Mutating an antibody Fv against a GIY-YIG domain-containing protein

The target was a GIY-YIG domain-containing protein: MPARPTVYIMTNRPRGTLYVGVTGNLVRRVWEHRSHAMPGFTDRYNLEHLVWFEAHDRPGTAIQREKSLKRWRRQWKIELVEAHNPAWRDLWAQIAGP

The starting Fv, with each chain numbered sequentially (H: for heavy, L: for light, no prefix for the target), was: VH: QVQLVQSGAEVKKPGASVKVSCKASGYGSDSSLLNWMRQAPGQGLEWMGWILKFARLTTYADKFQGRVTFTLDTSISTAYMELSRLRSDDTAVYYCARPDYSDETSLGALDIWGQGTLVTVSS VL: DVVMTQSPLSLPVTLGQPASISCRSSQSLLVDDGNNYLHWYLQKPGQSPQLLIYLASNRASGVPDRFSGSGSGTDFTLKISRVEAEDVGVYYCMQAVQVPLTFGQGTKLEIK

Here is the predicted structure of the unmutated complex.
Amino acid sequence: MPARPTVYIMTNRPRGTLYVGVTGNLVRRVWEHRSHAMPGFTDRYNLEHLVWFEAHDRPGTAIQREKSLKRWRRQWKIELVEAHNPAWRDLWAQIAGP
Amino acid sequence: QVQLVQSGAEVKKPGASVKVSCKASGYGSDSSLLNWMRQAPGQGLEWMGWILKFARLTTYADKFQGRVTFTLDTSISTAYMELSRLRSDDTAVYYCARPDYSDETSLGALDIWGQGTLVTVSS
Amino acid sequence: DVVMTQSPLSLPVTLGQPASISCRSSQSLLVDDGNNYLHWYLQKPGQSPQLLIYLASNRASGVPDRFSGSGSGTDFTLKISRVEAEDVGVYYCMQAVQVPLTFGQGTKLEIK
Repeated sequence: MPARPTVYIMTNRPRGTLYVGVTGNLVRRVWEHRSHAMPGFTDRYNLEHLVWFEAHDRPGTAIQREKSLKRWRRQWKIELVEAHNPAWRDLWAQIAGP
Repeated sequence: QVQLVQSGAEVKKPGASVKVSCKASGYGSDSSLLNWMRQAPGQGLEWMGWILKFARLTTYADKFQGRVTFTLDTSISTAYMELSRLRSDDTAVYYCARPDYSDETSLGALDIWGQGTLVTVSS
Repeated sequence: DVVMTQSPLSLPVTLGQPASISCRSSQSLLVDDGNNYLHWYLQKPGQSPQLLIYLASNRASGVPDRFSGSGSGTDFTLKISRVEAEDVGVYYCMQAVQVPLTFGQGTKLEIK
């Protein structure tokens, strides 16, 4: 249950629209995206699939990583996802657990 | 569009190492998830792993973990696969291959292949 | 690991006749995006493999329409409606659902 600062990527389909975010609580934040509980980019583009995440020890490193990834070329983000998740599986079940 | 050109054939003795190069050229060659495969004579294809070039992140198949290393020299657009402690059953043609990101519909497919490098390990 | 099993392993065919190659996976290749992450390659004699069919049923660029792919989940088929001389070689299926990426054993198509 302890939350860790985490950088993550949401999408609507393989190689679709990508959203990079950072959160102190990945499960809650991804639930909010999937449930359209927050107005904004992911709600407007139906970005409901979690396809990549990276936990960090400190909020500062996670925030810096997120800023870096936001500046990456779209192609590099696609390659990062595919290196860890070649089938673009929705990772929600993996983090939500029983 | 993107071409992958590999280094020439090599003959090695058991226990040695081999380093195969894969040079990328052409439009769009600056980015890829580069795969390495091998094919023993008369046998099928076997995935050895991949490297994400810009992040230098590697994944190796368990069978090769500890013996294979993927590296890059970005200054010459070249990737390397080094296999150590060679055995006779490492005799194979080694391939590099990657997706063609100009066709965004072929998810996970390997569109672009190098010509292959024969490595012969014999005493 | 996902085990990929092809049949037959050897396929002699008369020119102009149809050919069919089966590929079975030990786990479902159907992902919740609706795609089957199954690709087919042809390795012609003396050449590197080339992509034929991606995502089970889509022809790669430049592949003739006599090649078709079908199937879902764990069972997949590559068909050639009329075999031509340039179709000779070894056909491989490959799964791209998870690492390690794995190939079938290959099906060697020959003209008899």

Every structure and binding effect described here was predicted by computation rather than measured.

The first variant put isoleucine in place of H:Asp30 and proline in place of H:Tyr101, and it ranked worse than the start. The aspartate had formed a salt bridge with Arg73, while the tyrosine, in CDR-H3, had lain against Arg15, Gln75, Ile78 and Glu79. The variant could not be placed reliably, so the lost charge and lost ring were only plausible causes.

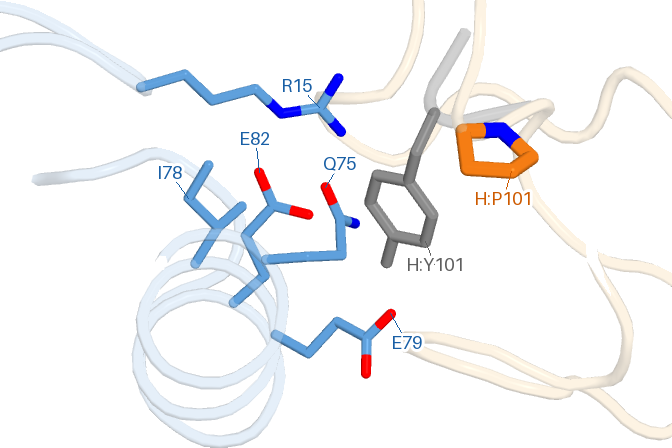
Proline (orange) in place of H:Tyr101 (gray), overlaid on the earlier pose, with target residues including Arg15 and Glu79 in blue. Here and below, any dashes link polar atoms that lie close in one sampled model; the description keeps to bonds found in a majority of the models.

Glycine in place of H:Ser32, with alanine in place of H:Leu107, ranked better and became the running best. Glycine kept the backbone hydrogen bond from CDR-H1 to Glu79, which needs no side chain, whereas alanine gave up the leucine's packing against Pro14 and Arg15. Elsewhere, L:Asp33 gained a salt bridge to Arg15 and H:Asp30 lost its bridge to Arg73. This comparison alone could credit neither mutation.

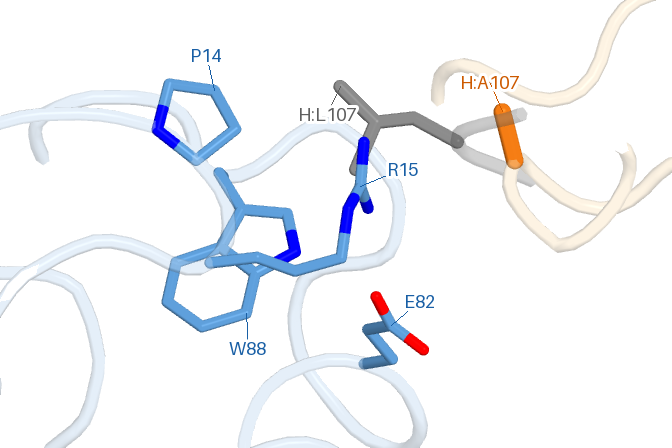
Alanine in place of H:Leu107, beside Pro14 and Arg15.

Isoleucine in place of H:Leu33 and arginine in place of H:Trp50 made a far poorer predicted binder. Both original residues had rested on Ala83, and the tryptophan had also hydrogen-bonded to its backbone and covered Pro86. No dependable pose emerged, but a charged side chain probably suited this nonpolar patch badly.

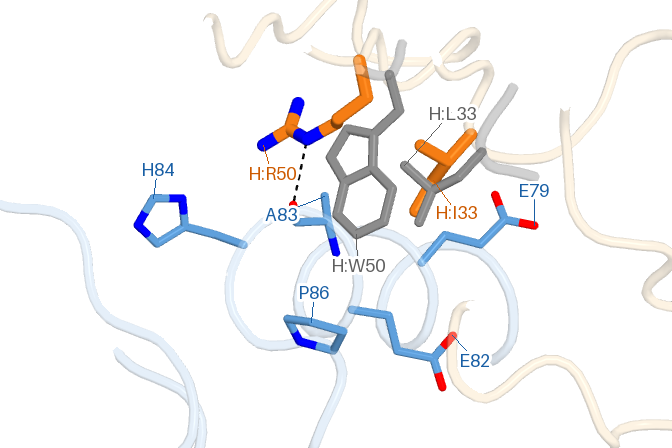
Arginine in place of H:Trp50 and isoleucine in place of H:Leu33, near Ala83 and Pro86.

Leucine in place of H:Ala107 was predicted to be helpful and was carried forward. Where alanine had made no lasting contact, the longer side chain again reached Pro14 and Arg15, suggesting that covering them mattered. The new running best differed from the start only by H:Gly32, which showed that the glycine was favorable on its own.

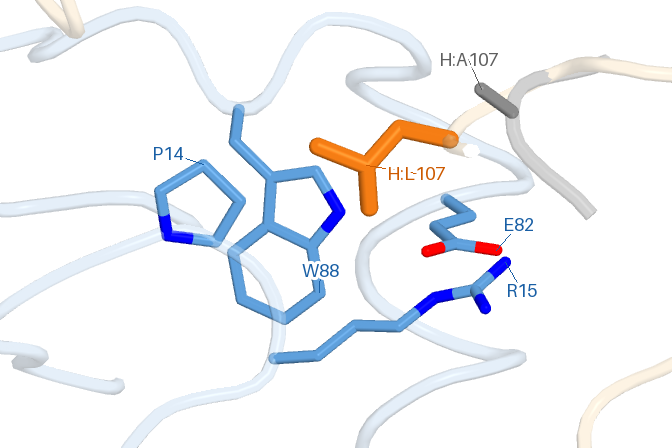
Leucine in place of H:Ala107, beside Pro14 and Arg15.

Aspartate in place of H:Glu104 was predicted to be harmless, but brought no gain and was not kept. The glutamate had only grazed Arg15 and Arg74, and the shorter acid settled against Arg15. The length of this CDR-H3 side chain seemed to matter little.

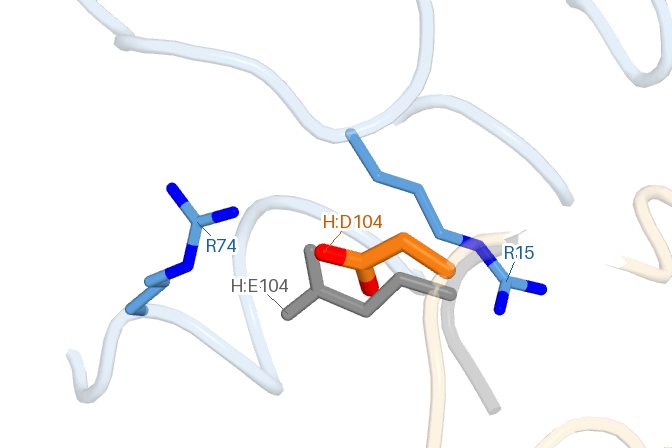
Aspartate in place of H:Glu104, with Arg15 and Arg74.

A variant with arginine in place of H:Gly32 and isoleucine in place of L:Val97 ranked far worse. Arginine exchanged the backbone bond to Glu79 for a salt bridge, and isoleucine extended the valine's contact with Ala87 to Arg89. However, H:Ser31 lost its hydrogen bond to Glu79 and H:Leu33 left Glu82. A bulky residue may have disturbed CDR-H1 by more than a salt bridge could repay.

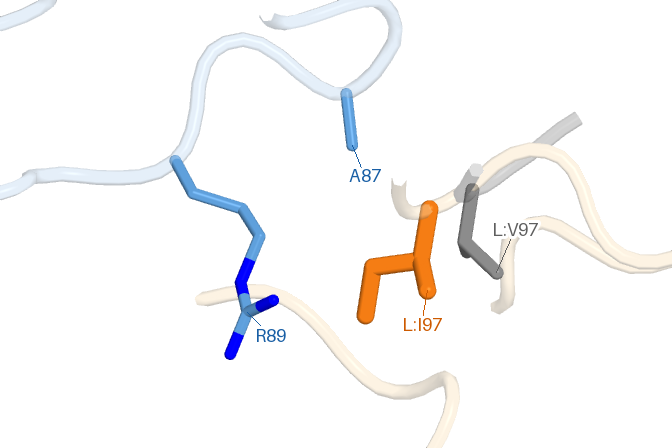
Isoleucine in place of L:Val97, with Ala87 and Arg89.

Valine in place of H:Asp111 and serine in place of L:Ala96 gave a better predicted binder, and both joined the running best. Neither residue at H:111 held a steady target contact, and the serine, like the alanine, only brushed Pro86 and Ala87. H:Asp103 gained a backbone hydrogen bond to Arg15, hinting at an indirect effect on CDR-H3. The mutated residues' own contacts did not explain the gain, and neither could be credited alone.

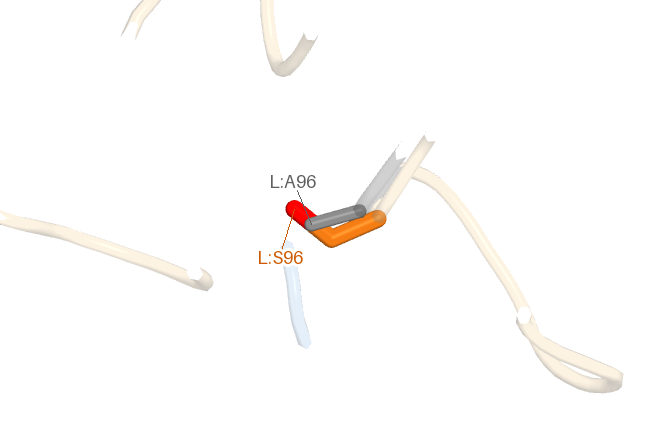
Serine in place of L:Ala96, with no target residue near enough to draw.

Proline in place of H:Gly32, together with asparagine in place of L:Asp32, was predicted to be very harmful. Proline lacks a backbone amide hydrogen, and the bond to Glu79 disappeared, as did the one from H:Ser31. The asparagine removed a close pairing of negative charges with Asp90, but also lost the aspartate's packing there and its hydrogen bond to the Asp90 backbone. Either site could have contributed.

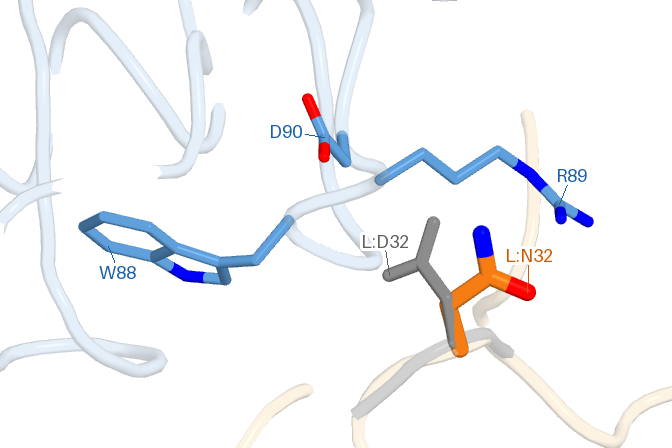
Asparagine in place of L:Asp32, near Trp88, Arg89 and Asp90.

With tyrosine in place of H:Phe54 and alanine in place of H:Leu57, both in CDR-H2, the design ranked worse. Tyrosine kept the ring's contacts with Trp72, Trp76 and Glu79 and added hydrogen bonds to Glu79 and the Trp76 backbone. Alanine lost a faint contact with His84, and H:Trp50 shifted off Pro86. The new bonds may not have covered those losses and the cost of taking a hydroxyl out of water.

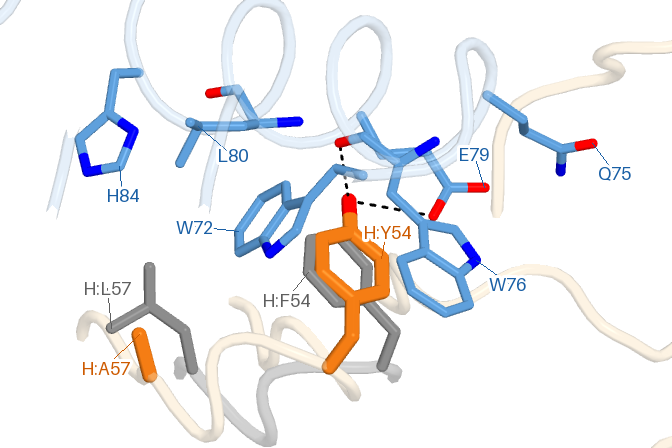
Tyrosine in place of H:Phe54 and alanine in place of H:Leu57, with Trp72, Trp76, Glu79 and His84.

Tryptophan in place of H:Leu33 was enough by itself to make a far poorer predicted binder. It retained the leucine's contacts with Glu82 and Ala83 and reached Glu79, but H:Trp50 left Pro86, H:Phe54 left Glu79, and H:Asp103 lost its bond to Arg15. The large ring probably fitted only by displacing its neighbors.

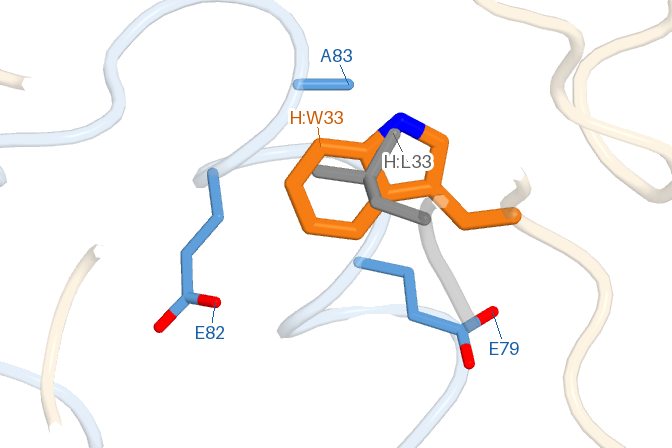
Tryptophan in place of H:Leu33, with Glu79, Glu82 and Ala83.

Serine in place of H:Gly32, paired with arginine in place of L:Ser96, ranked far worse. Without a trustworthy pose, the fate of the glycine's bond to Glu79 was unknown. The starting design had accommodated H:Ser32, so suspicion fell more on the long, charged arginine, placed where a small residue had just skimmed Pro86 and Ala87.

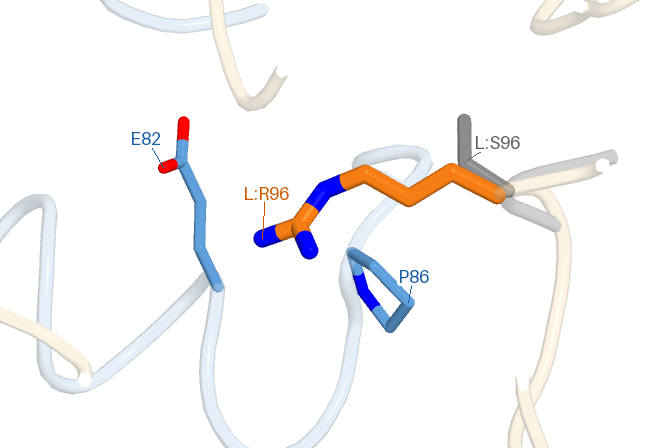
Arginine in place of L:Ser96, near Glu82 and Pro86.

Tyrosines in place of H:Ser31 and L:Val31 were predicted to be very harmful together. The heavy-chain tyrosine lost the serine's hydrogen bond to Glu79 and found no steady partner, and H:Gly32 also let go of Glu79. The light-chain tyrosine added Ala87 to the valine's contact with Arg89, but L:Asp32 lost its bond to Asp90. The extra packing apparently could not replace these hydrogen bonds.

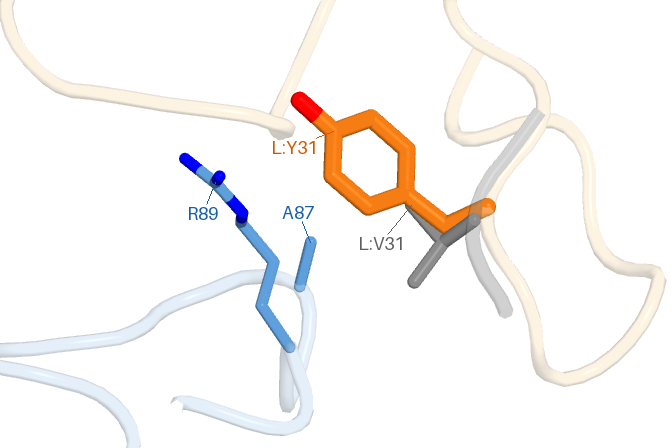
Tyrosine in place of L:Val31, with Ala87 and Arg89.

Glutamines in place of H:Pro99 and H:Glu104 ranked about level with the running best and were not kept. The first turned a marginal contact with Arg15 into a hydrogen bond. The second gave up the salt bridge that H:Glu104 had by then formed with Arg74. Gain and loss may have cancelled, or both may have been small.

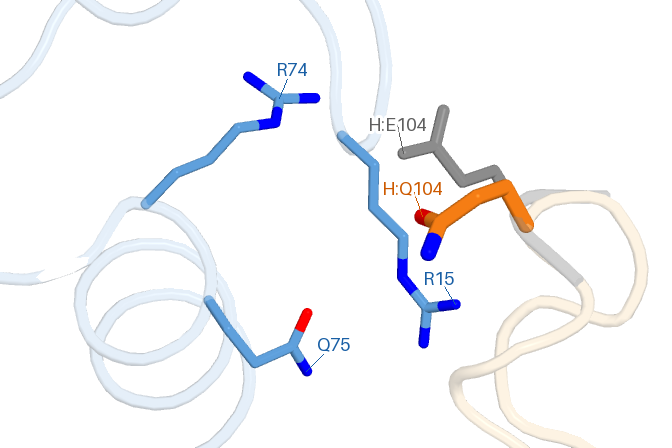
Glutamine in place of H:Glu104, with Arg15, Arg74 and Gln75.

Aspartate in place of H:Pro99 and tyrosine in place of H:Leu107 produced a far poorer predicted binder. The aspartate formed a salt bridge with Arg15, which proline had hardly reached, but also came close to the negative charge of Glu82. Tyrosine covered Pro14 and Arg15 as leucine had. Charge repulsion, the larger ring or both could have been responsible.

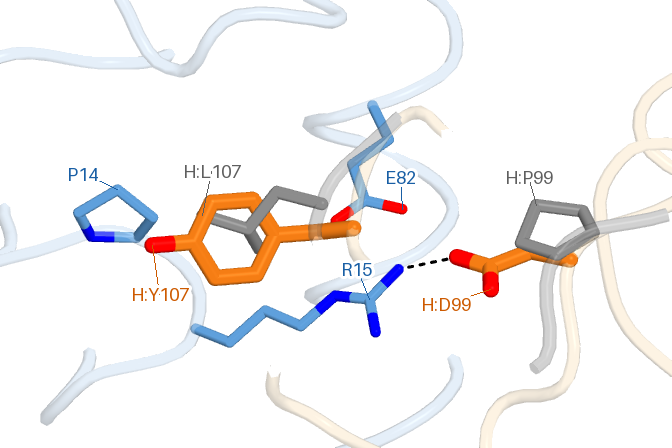
Tyrosine in place of H:Leu107 and aspartate in place of H:Pro99, with Pro14, Arg15 and Glu82.

Phenylalanine in place of L:Ser28, combined with aspartate in place of L:Ser96, was predicted to be harmful. The phenylalanine lost a glancing contact with Arg89, and the aspartate stayed at the fringe of Pro86 and Ala87. An unused ring and an unpaired charge may both have been liabilities. Elsewhere, H:Leu33 slipped from Glu82 and L:Asp32 lost its bond to Asp90.

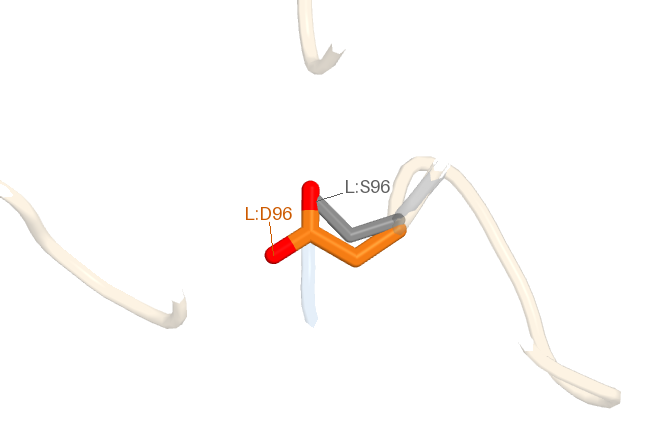
Aspartate in place of L:Ser96, with no target residue near enough to draw.

Asparagines in place of H:Leu57 and H:Tyr101 ranked far worse. The first lost only a slight touch on His84. The second hydrogen-bonded to Arg15 and Glu79, where the tyrosine had spread across both of them and Gln75. Losing that broad aromatic surface seemed the likelier cause, although the mutations were not tested separately.

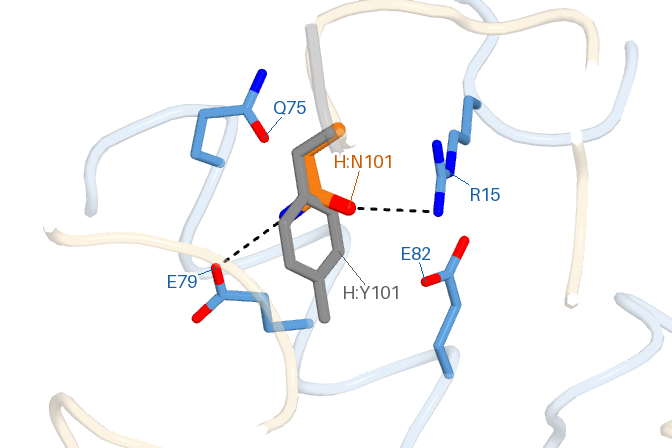
Asparagine in place of H:Tyr101, with Arg15, Gln75 and Glu79.

Asparagine in place of H:Gly32, on its own, was predicted to be harmful. It kept the backbone bond to Glu79 and added a side-chain bond, while H:Phe54 lost contact with that glutamate. As with serine, having a side chain here brought no advantage, which suggested that glycine's small size or backbone freedom suited the loop.

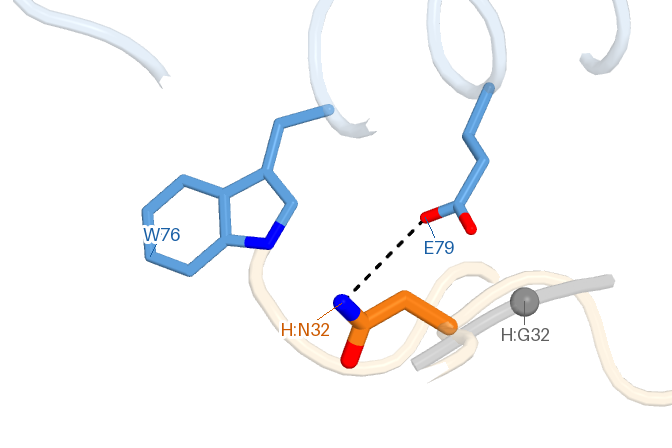
Asparagine in place of H:Gly32, with Trp76 and Glu79.

Tyrosine in place of H:Glu104 and glycine in place of L:Val97 yielded a poorer predicted binder. Tyrosine traded the Arg74 salt bridge for packing against Arg15, and glycine traded packing against Ala87 for a backbone hydrogen bond to Arg89. Because the glutamine variant had lost the same bridge without penalty, the missing valine or the tyrosine's bulk seemed more likely to matter.

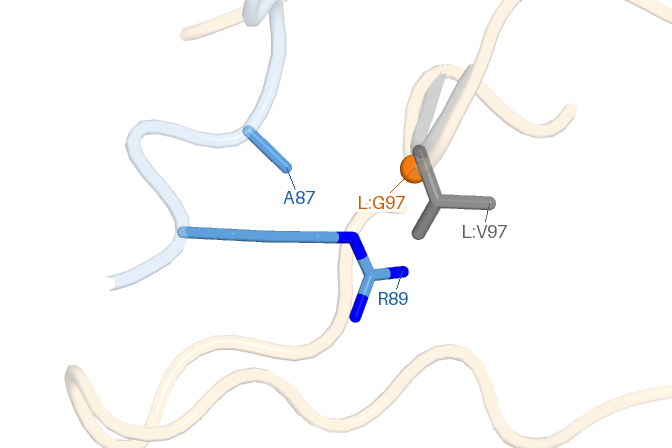
Glycine in place of L:Val97, with Ala87 and Arg89.

The best design overall carried glycine in place of H:Ser32, valine in place of H:Asp111 and serine in place of L:Ala96. It ranked far better than the start, and its interface was predicted with moderate confidence. Its sequence was: VH: QVQLVQSGAEVKKPGASVKVSCKASGYGSDSGLLNWMRQAPGQGLEWMGWILKFARLTTYADKFQGRVTFTLDTSISTAYMELSRLRSDDTAVYYCARPDYSDETSLGALVIWGQGTLVTVSS VL: DVVMTQSPLSLPVTLGQPASISCRSSQSLLVDDGNNYLHWYLQKPGQSPQLLIYLASNRASGVPDRFSGSGSGTDFTLKISRVEAEDVGVYYCMQSVQVPLTFGQGTKLEIK

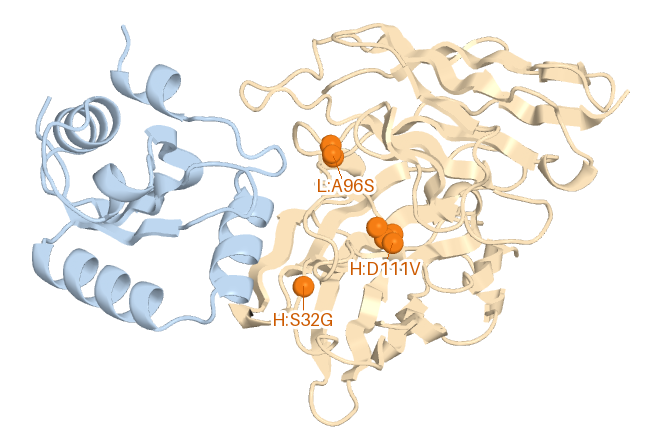
The whole complex, with the target pale blue, the binder pale orange and the side chains that differ from the start as orange spheres.

The predictions favored a binder that held the target's Glu79 through hydrogen bonds from a small H:Ser31 and the backbone of H:Gly32. Around these they favored well-sized packing residues: leucine at H:33 against Glu82 and Ala83, leucine at H:107 against Pro14 and Arg15, and the aromatic rings of H:Trp50 on Ala83 and Pro86, H:Phe54 on Trp72 and Trp76, and H:Tyr101 across Arg15, Gln75 and Glu79. In the light chain, the preferred design had L:Val31 on Arg89, L:Val97 on Ala87, L:Asp32 bonded to the Asp90 backbone and a small, neutral residue at L:96. The evidence was firmest at H:32, H:33 and H:107, where mutations were isolated, while H:104 appeared tolerant of similar side chains.

The predictions argued against added bulk at H:31 through H:33, charge at H:50 or L:96, an acid beside Glu82, and trading aromatic packing for small polar groups. New hydrogen bonds and salt bridges often appeared in poorer predicted binders, so they were little reason to prefer a mutation that disturbed the surrounding fit.